The target is thiamine-phosphate synthase, a bacterial enzyme of vitamin B1 biosynthesis.

Target sequence: MDKPYGLYLILTNPVAGYEACAWAAVNQGLRYLQLRMKHAPREEILEKALSLREITKGSKTLFIVNDHVDIAKEADADGVHLGQEDMSLEEARSMWTAPGKQFGLSTHGVEQELAARDLQPDYIGVGPVFPTPTKDKPDPTVGLEAMGRIIKGSPLSCVAIGGINPENLPQVLEHGAGNFSVVRAVNQSHDPESAIANLMDVWRKHYP

Starting minibinder, 78 residues: SEEEEEYAEQTRRVFRFAREALEAGGPGSAIALKYVLKYMRRLRNQGKLIGLSPEDEADLALFKEEYPEIFAEKDDDQ

Computed backbone of the complex, before any changes:
Amino acid sequence: MDKPYGLYLILTNPVAGYEACAWAAVNQGLRYLQLRMKHAPREEILEKALSLREITKGSKTLFIVNDHVDIAKEADADGVHLGQEDMSLEEARSMWTAPGKQFGLSTHGVEQELAARDLQPDYIGVGPVFPTPTKDKPDPTVGLEAMGRIIKGSPLSCVAIGGINPENLPQVLEHGAGNFSVVRAVNQSHDPESAIANLMDVWRKHYP
Amino acid sequence: SEEEEEYAEQTRRVFRFAREALEAGGPGSAIALKYVLKYMRRLRNQGKLIGLSPEDEADLALFKEEYPEIFAEKDDDQ
Repeated sequence: MDKPYGLYLILTNPVAGYEACAWAAVNQGLRYLQLRMKHAPREEILEKALSLREITKGSKTLFIVNDHVDIAKEADADGVHLGQEDMSLEEARSMWTAPGKQFGLSTHGVEQELAARDLQPDYIGVGPVFPTPTKDKPDPTVGLEAMGRIIKGSPLSCVAIGGINPENLPQVLEHGAGNFSVVRAVNQSHDPESAIANLMDVWRKHYP
Repeated sequence: SEEEEEYAEQTRRVFRFAREALEAGGPGSAIALKYVLKYMRRLRNQGKLIGLSPEDEADLALFKEEYPEIFAEKDDDQ
């Protein structure tokens, strides 16, 4: 099995700004950086995607665009991440046939992980691990135990997601996650490089 | 070579972002500037900061003067 990489960073309205966080991710050698802009006009998302593409190009950091296959393609991102309510993985692949692009898929339980095996995404998200604040109909919490069973049993590359922060990260790692994603833990920091370093220090304790 | 052209293009991007961060001002731009200068130092220490224009050379000198601690550090990532 491939060695875990640790932090998969997702950017949604970061207080320090998208570019500062992208430079922090690159400087910290993160494997993945995702742009996730909620309720923004497409032009604004594309503009930011182009900016983050330019920052990540030539680095070890893969740049992923959330939901918008057309924007990911136009910005020449390294991949796209899709939820269960978004375009199907098969449809996304038909729209973006360039070689070497990554396709990620969210999963929220055992049934969705099993179904994902037939689709062969480059990776799956497993979560939400902890309760997350959403509005009307949040996905049910998977929890640490089910997360661990899913990750241990899955042949797919997995990243734990949902409500993860420095305080609960040790539990996520102890239950078998090699890779984890955060939003607020970095996005709410005025010093994203330090926030990233803190998370990676916790991670390295488990994966030296 | 193709590899050298990639590094030269990367160098141009890094200086463009540094100039943009400096011109924009504000707390977020100050943080972005420091982070891009750290990346610039890493490229320079790895021999990948190539193809600098005269303006890039002048800006680099000013960045070294204003942020000497960033440019004094060795890059020992790899």

The site is largely helical. Target A20, W23, A24, V26 and I55 offer a nonpolar surface, with acidic E54 and E193 and several loops nearby. Binder helices 1 and 2 face it.

All binding effects described here are inferred from computed structures, and none has been checked by experiment. Each round makes substitutions in the incumbent, the best design so far, and is judged against it.

## Round 1

Problem: What does Y35→H + Y39→H do in binder helix 2?

Solution: Predicted binding is far weaker, and the starting design stays. Binder Y35 lies against target A20, W23, A24, P192 and E193 and hydrogen-bonds to D191 and the E193 backbone, while Y39 meets target W23, V26 and N27. The variant cannot be placed reliably. Smaller, more polar histidines may cover this surface poorly, though neither substitution is tested alone.

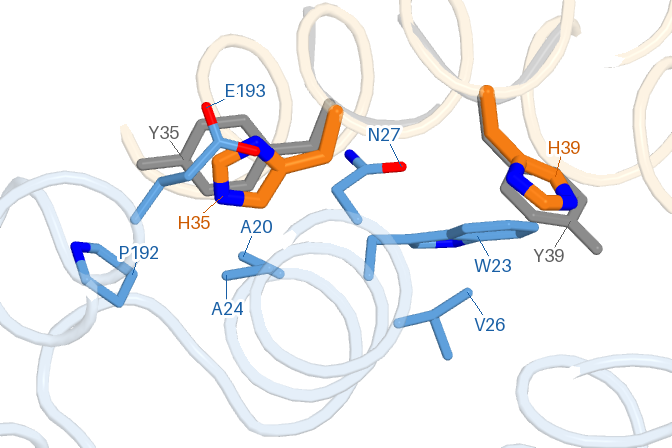
Y35→H + Y39→H is overlaid on the earlier pose near target W23, N27 and E193, with old side chains gray, new ones orange and target residues blue. Throughout, dashed lines are the polar contacts of just the one model drawn; the text goes by what most predictions agree on, which may be fewer bonds.

## Round 2

Problem: How does G28→E fare in helix 2?

Solution: The predicted effect is strongly positive, and E28 joins the incumbent. Glycine only grazes target A16 and A20, whereas glutamate rests against the target loop at A16 and G17. No salt bridge appears, so the benefit may come from added surface contact.

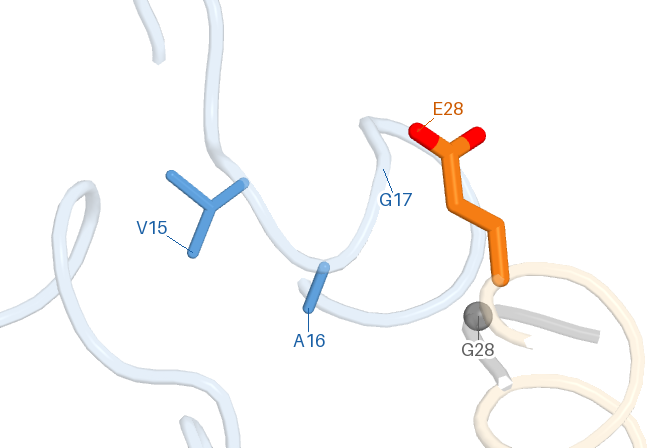
G28→E is shown beside target V15, A16 and G17.

## Round 3

Problem: What follows from R16→E in helix 1?

Solution: Predicted binding becomes much weaker, so R16 stays. Arginine forms a salt bridge with target E54, while glutamate finds no lasting partner. Reversing the charge removes an attraction and may add repulsion.

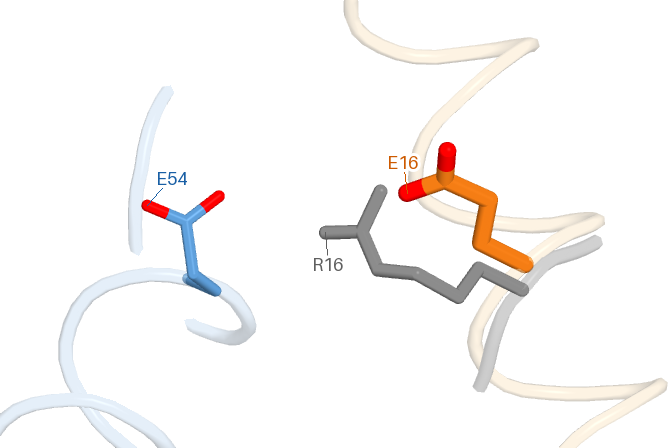
R16→E is shown with target E54.

## Round 4

Problem: What is the effect of F17→L in helix 1?

Solution: Predicted binding is stronger, and L17 is carried forward. Both side chains touch target W23, E54 and I55. Elsewhere, binder Q10 gains a hydrogen bond to the target G58 backbone, and binder R13 no longer sits close to the like charge of target K57. The smaller leucine may let the helix settle more comfortably while preserving nonpolar contact.

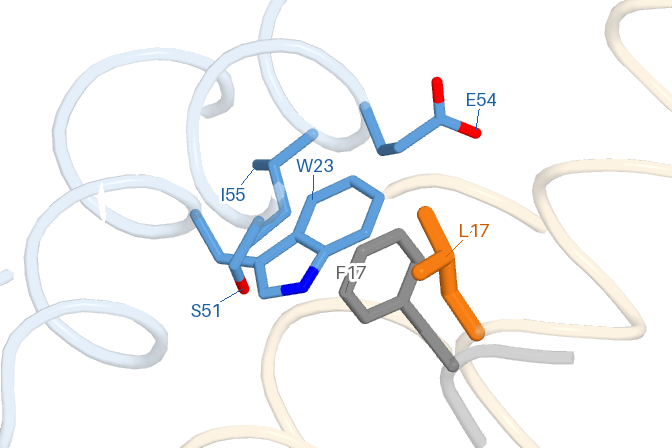
F17→L appears among target W23, S51, E54 and I55.

## Round 5

Problem: How does E28→L + Y35→W in helix 2 compare with the incumbent?

Solution: The pair has a large negative predicted effect and is set aside. It alters both the contact of E28 with target A16 and G17 and the broad network around Y35, and no dependable pose emerges. Tryptophan is bulkier than tyrosine and lacks its hydroxyl, so it may fit poorly, but leucine could also contribute.

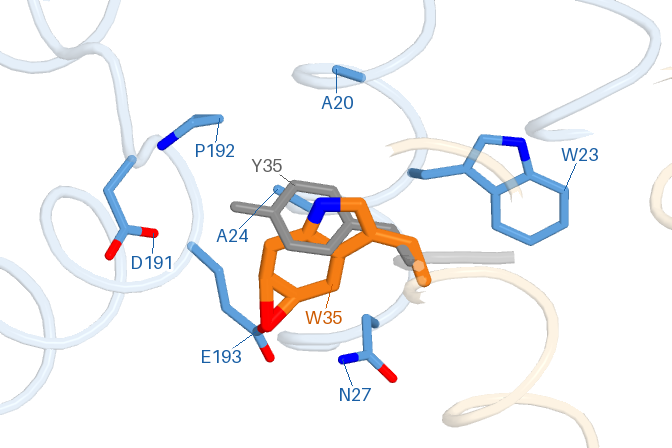
Y35→W is shown near target A20, W23, D191 and E193.

## Round 6

Problem: What happens with E28→V in helix 2?

Solution: Predicted binding is weaker, and E28 remains. Where glutamate lies against target A16 and G17, valine merely brushes them and V15. Binder I31 also loses contact with target A16. A short, branched side chain seems less able to reach along this loop.

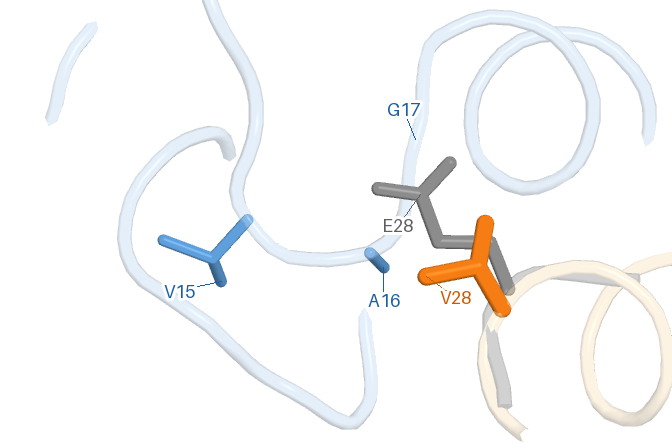
E28→V appears beside target V15, A16 and G17.

## Round 7

Problem: How does the design respond to Y35→D in helix 2?

Solution: The predicted effect is strongly negative, so Y35 is kept. Tyrosine spans the target from A20 and W23 to P192 and E193; with aspartate, the binder's placement is uncertain. Losing the ring probably uncovers nonpolar surface, and the new charge may be unwelcome near target D191 and E193.

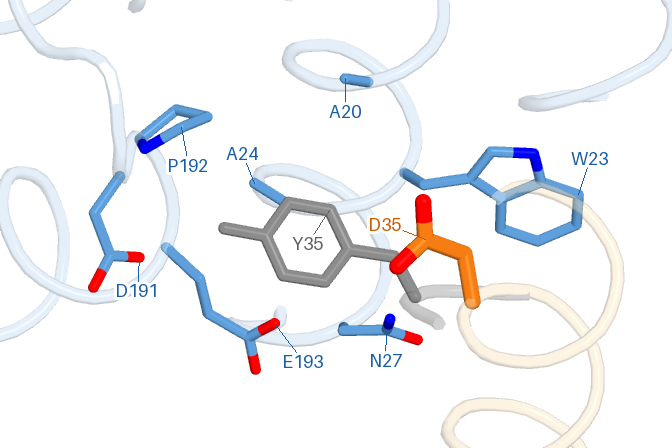
Y35→D is drawn with target W23, D191, P192 and E193.

## Round 8

Problem: What does L17→Y do in helix 1?

Solution: Much weaker binding is predicted, and leucine stays. Tyrosine retains the contacts with target W23, E54 and I55 and adds a hydrogen bond to the target S51 backbone, but binder Y35 loses contact with target W23. Since phenylalanine also trails leucine, an aromatic ring may be too bulky here, a cost the extra bond apparently cannot repay.

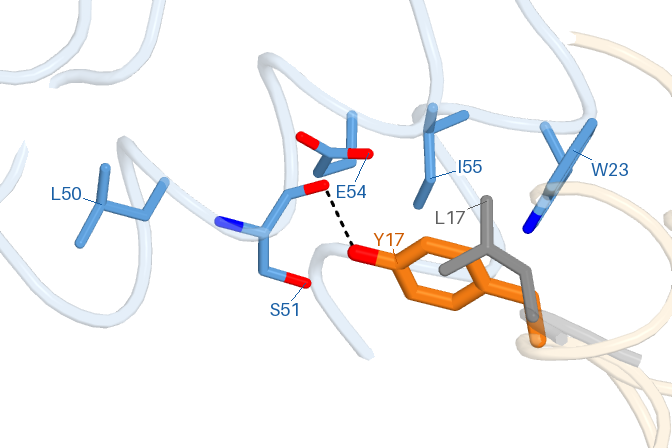
L17→Y is shown among target W23, S51, E54 and I55.

## Round 9

Problem: How does R16→Y fare in helix 1?

Solution: Its predicted effect is negative, leaving the incumbent unchanged. Tyrosine gives up the salt bridge to target E54 and makes no persistent contact. Binder R13 now pairs with E54, but it nears the positive charge of target K57 and loses its hydrogen bonds to both residues' backbones. Binder Q10 loses its bond to target G58 too. The replacement bridge appears to come at the expense of the surrounding network.

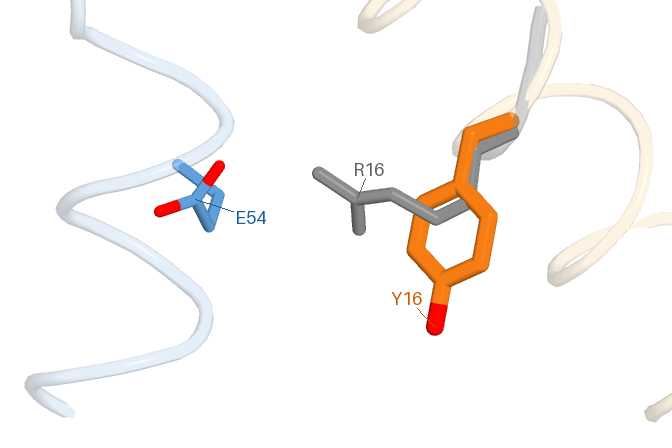
R16→Y is drawn with target E54.

## Round 10

Problem: What comes of V36→A + Y39→P in helix 2?

Solution: Predicted binding is far weaker, and neither substitution is kept. In the incumbent, both positions touch target W23, and Y39 also reaches target V26. The variant has no trustworthy bound arrangement. Proline removes the ring and tends to disrupt helices, making it a plausible cause, although the pair does not isolate it.

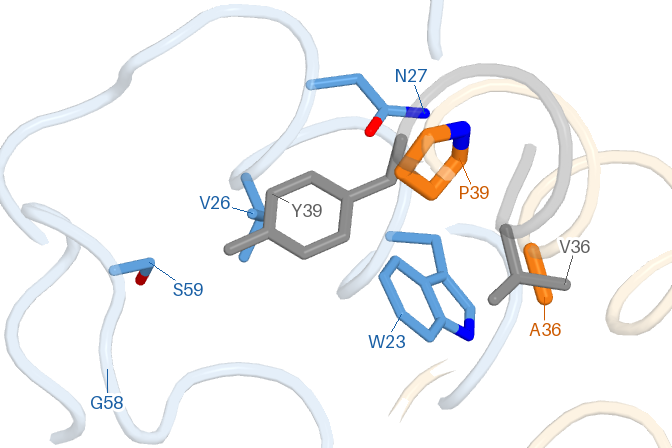
V36→A + Y39→P appears near target W23, V26 and N27.

## Round 11

Problem: What is the effect of R13→M + K38→R, in helices 1 and 2 respectively?

Solution: Together they have a strongly negative predicted effect, and the incumbent stands. Binder R13 hydrogen-bonds to the backbones of target E54 and K57, while K38 forms a salt bridge with target E193. How the variant docks is unresolved. Methionine's side chain cannot donate those hydrogen bonds, whereas arginine preserves lysine's charge, so position 13 is the likelier, though unproven, cause.

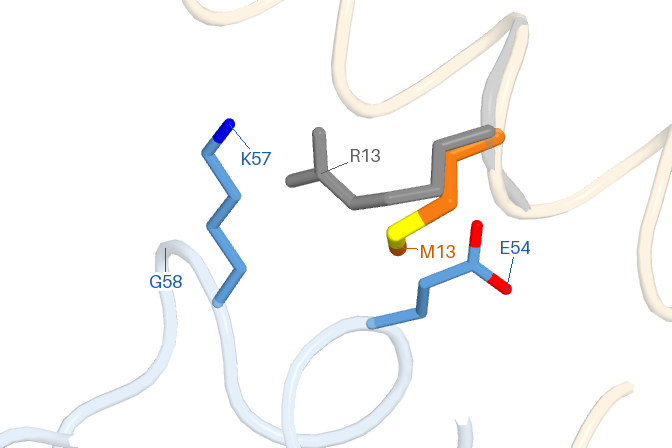
R13→M is shown with target E54, K57 and G58.

## Round 12

Problem: What happens with L17→D + Y39→I, one in each of these helices?

Solution: The variant is predicted to bind much more weakly and is dropped. Binder L17 and Y39 both contact target W23, reaching I55 and V26 respectively; their replacements yield no reliable complex. Aspartate probably pays a price for bringing charge to a nonpolar patch, and isoleucine may lack tyrosine's reach. Their separate costs are unknown.

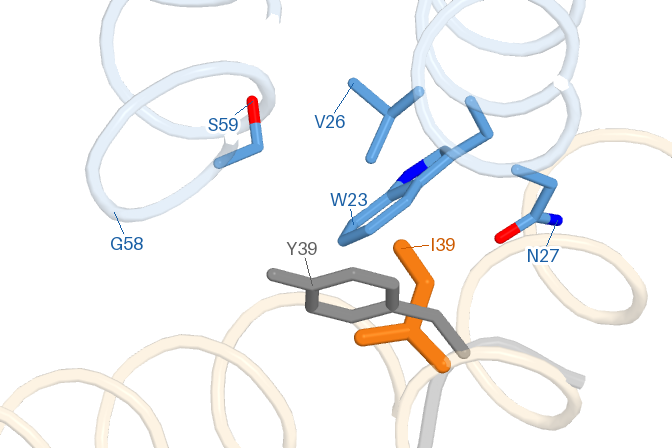
Y39→I is overlaid on the earlier pose near target W23, V26 and N27.

## Round 13

Problem: How does Q10→H + Y39→M, across helices 1 and 2, compare?

Solution: The predicted effect is negative and large, so Q10 and Y39 remain. Glutamine hydrogen-bonds to the target G58 backbone, and tyrosine covers target W23 and V26. The variant cannot be positioned with confidence. Histidine may miss the bond, flexible methionine may be a poor substitute for a flat ring, or both.

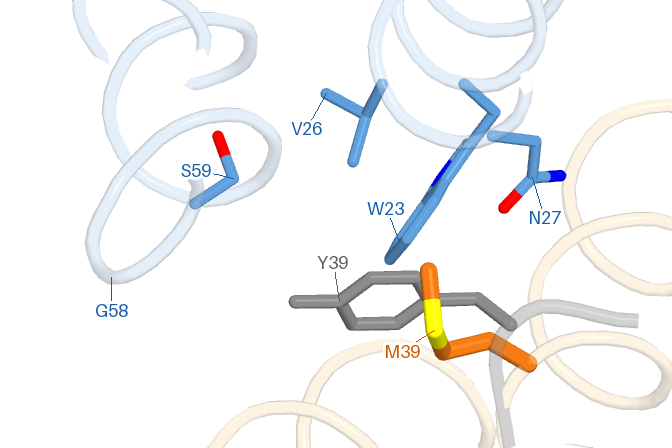
Y39→M appears beside target W23, V26 and N27.

## Round 14

Problem: What does I31→L + V36→G do in helix 2?

Solution: Stronger binding is predicted, and both substitutions enter the incumbent. Position 31 keeps target A20 and trades A16 for P192, while glycine retains only a trace of valine's contact with target W23. Binder Q10 now rests against target G58, and binder A32 against target E19. A small shift in fit may outweigh the lost valine contact, but neither substitution can be credited alone.

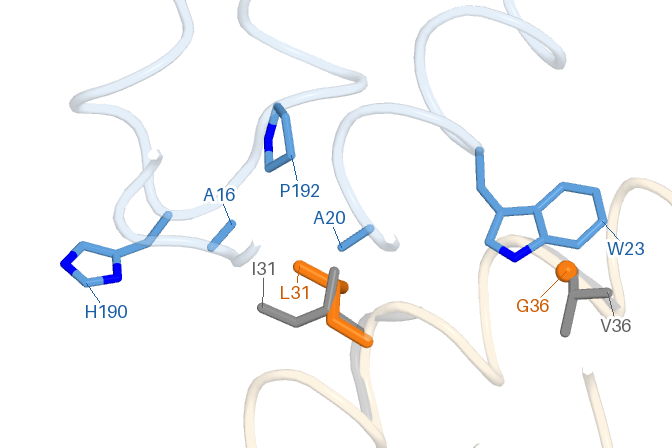
I31→L + V36→G is shown with target A16, A20, W23 and P192.

## Round 15

Problem: What follows from K38→S in helix 2?

Solution: Predicted binding is essentially unchanged, and the incumbent keeps K38. Serine loses the salt bridge to target E193 and only skims target N27, against which binder R42 no longer rests. The contacts do not explain why these losses cost so little.

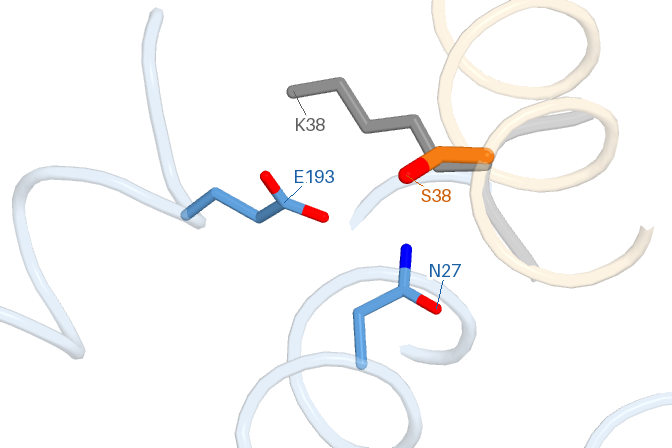
K38→S is drawn with target N27 and E193.

## What the target favors

The best design is the round 14 variant, carrying F17→L + G28→E + I31→L + V36→G. Its interface is modeled with confidence, and its predicted binding is far stronger than the start's.

Final sequence: SEEEEEYAEQTRRVFRLAREALEAGGPESALALKYGLKYMRRLRNQGKLIGLSPEDEADLALFKEEYPEIFAEKDDDQ

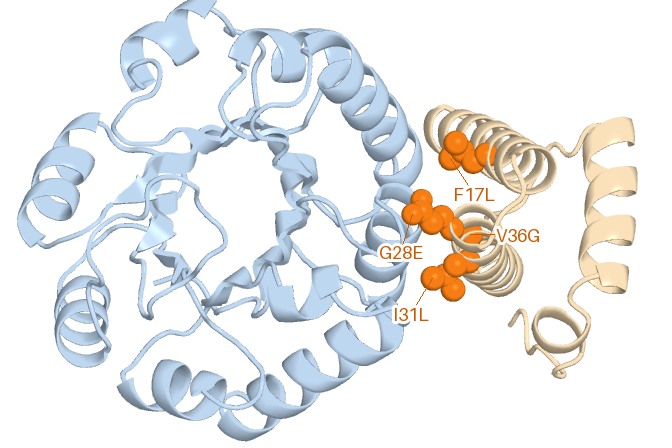
The final complex shows the target in pale blue and the binder in pale orange, with side chains that differ from the start as orange spheres.

The predictions favor nonpolar cover around target W23: leucine rather than an aromatic ring at binder position 17, and tyrosines at 35 and 39, although 39 is only varied in pairs. At binder position 28, glutamate suits the target's A16 and G17 loop better than glycine or valine. Binder L31 and G36 are favored as a pair.

Among polar contacts, the predictions favor binder R16 opposite target E54, while the salt bridge from binder K38 appears dispensable. Binder Q10, R13 and R42 hydrogen-bond to the target backbone, though their individual worth is untested. The models argue against acidic residues at binder positions 16 and 35 and tyrosine at 16 or 17. Paired substitutions suggest, less directly, avoiding charge at 17 and proline at 39.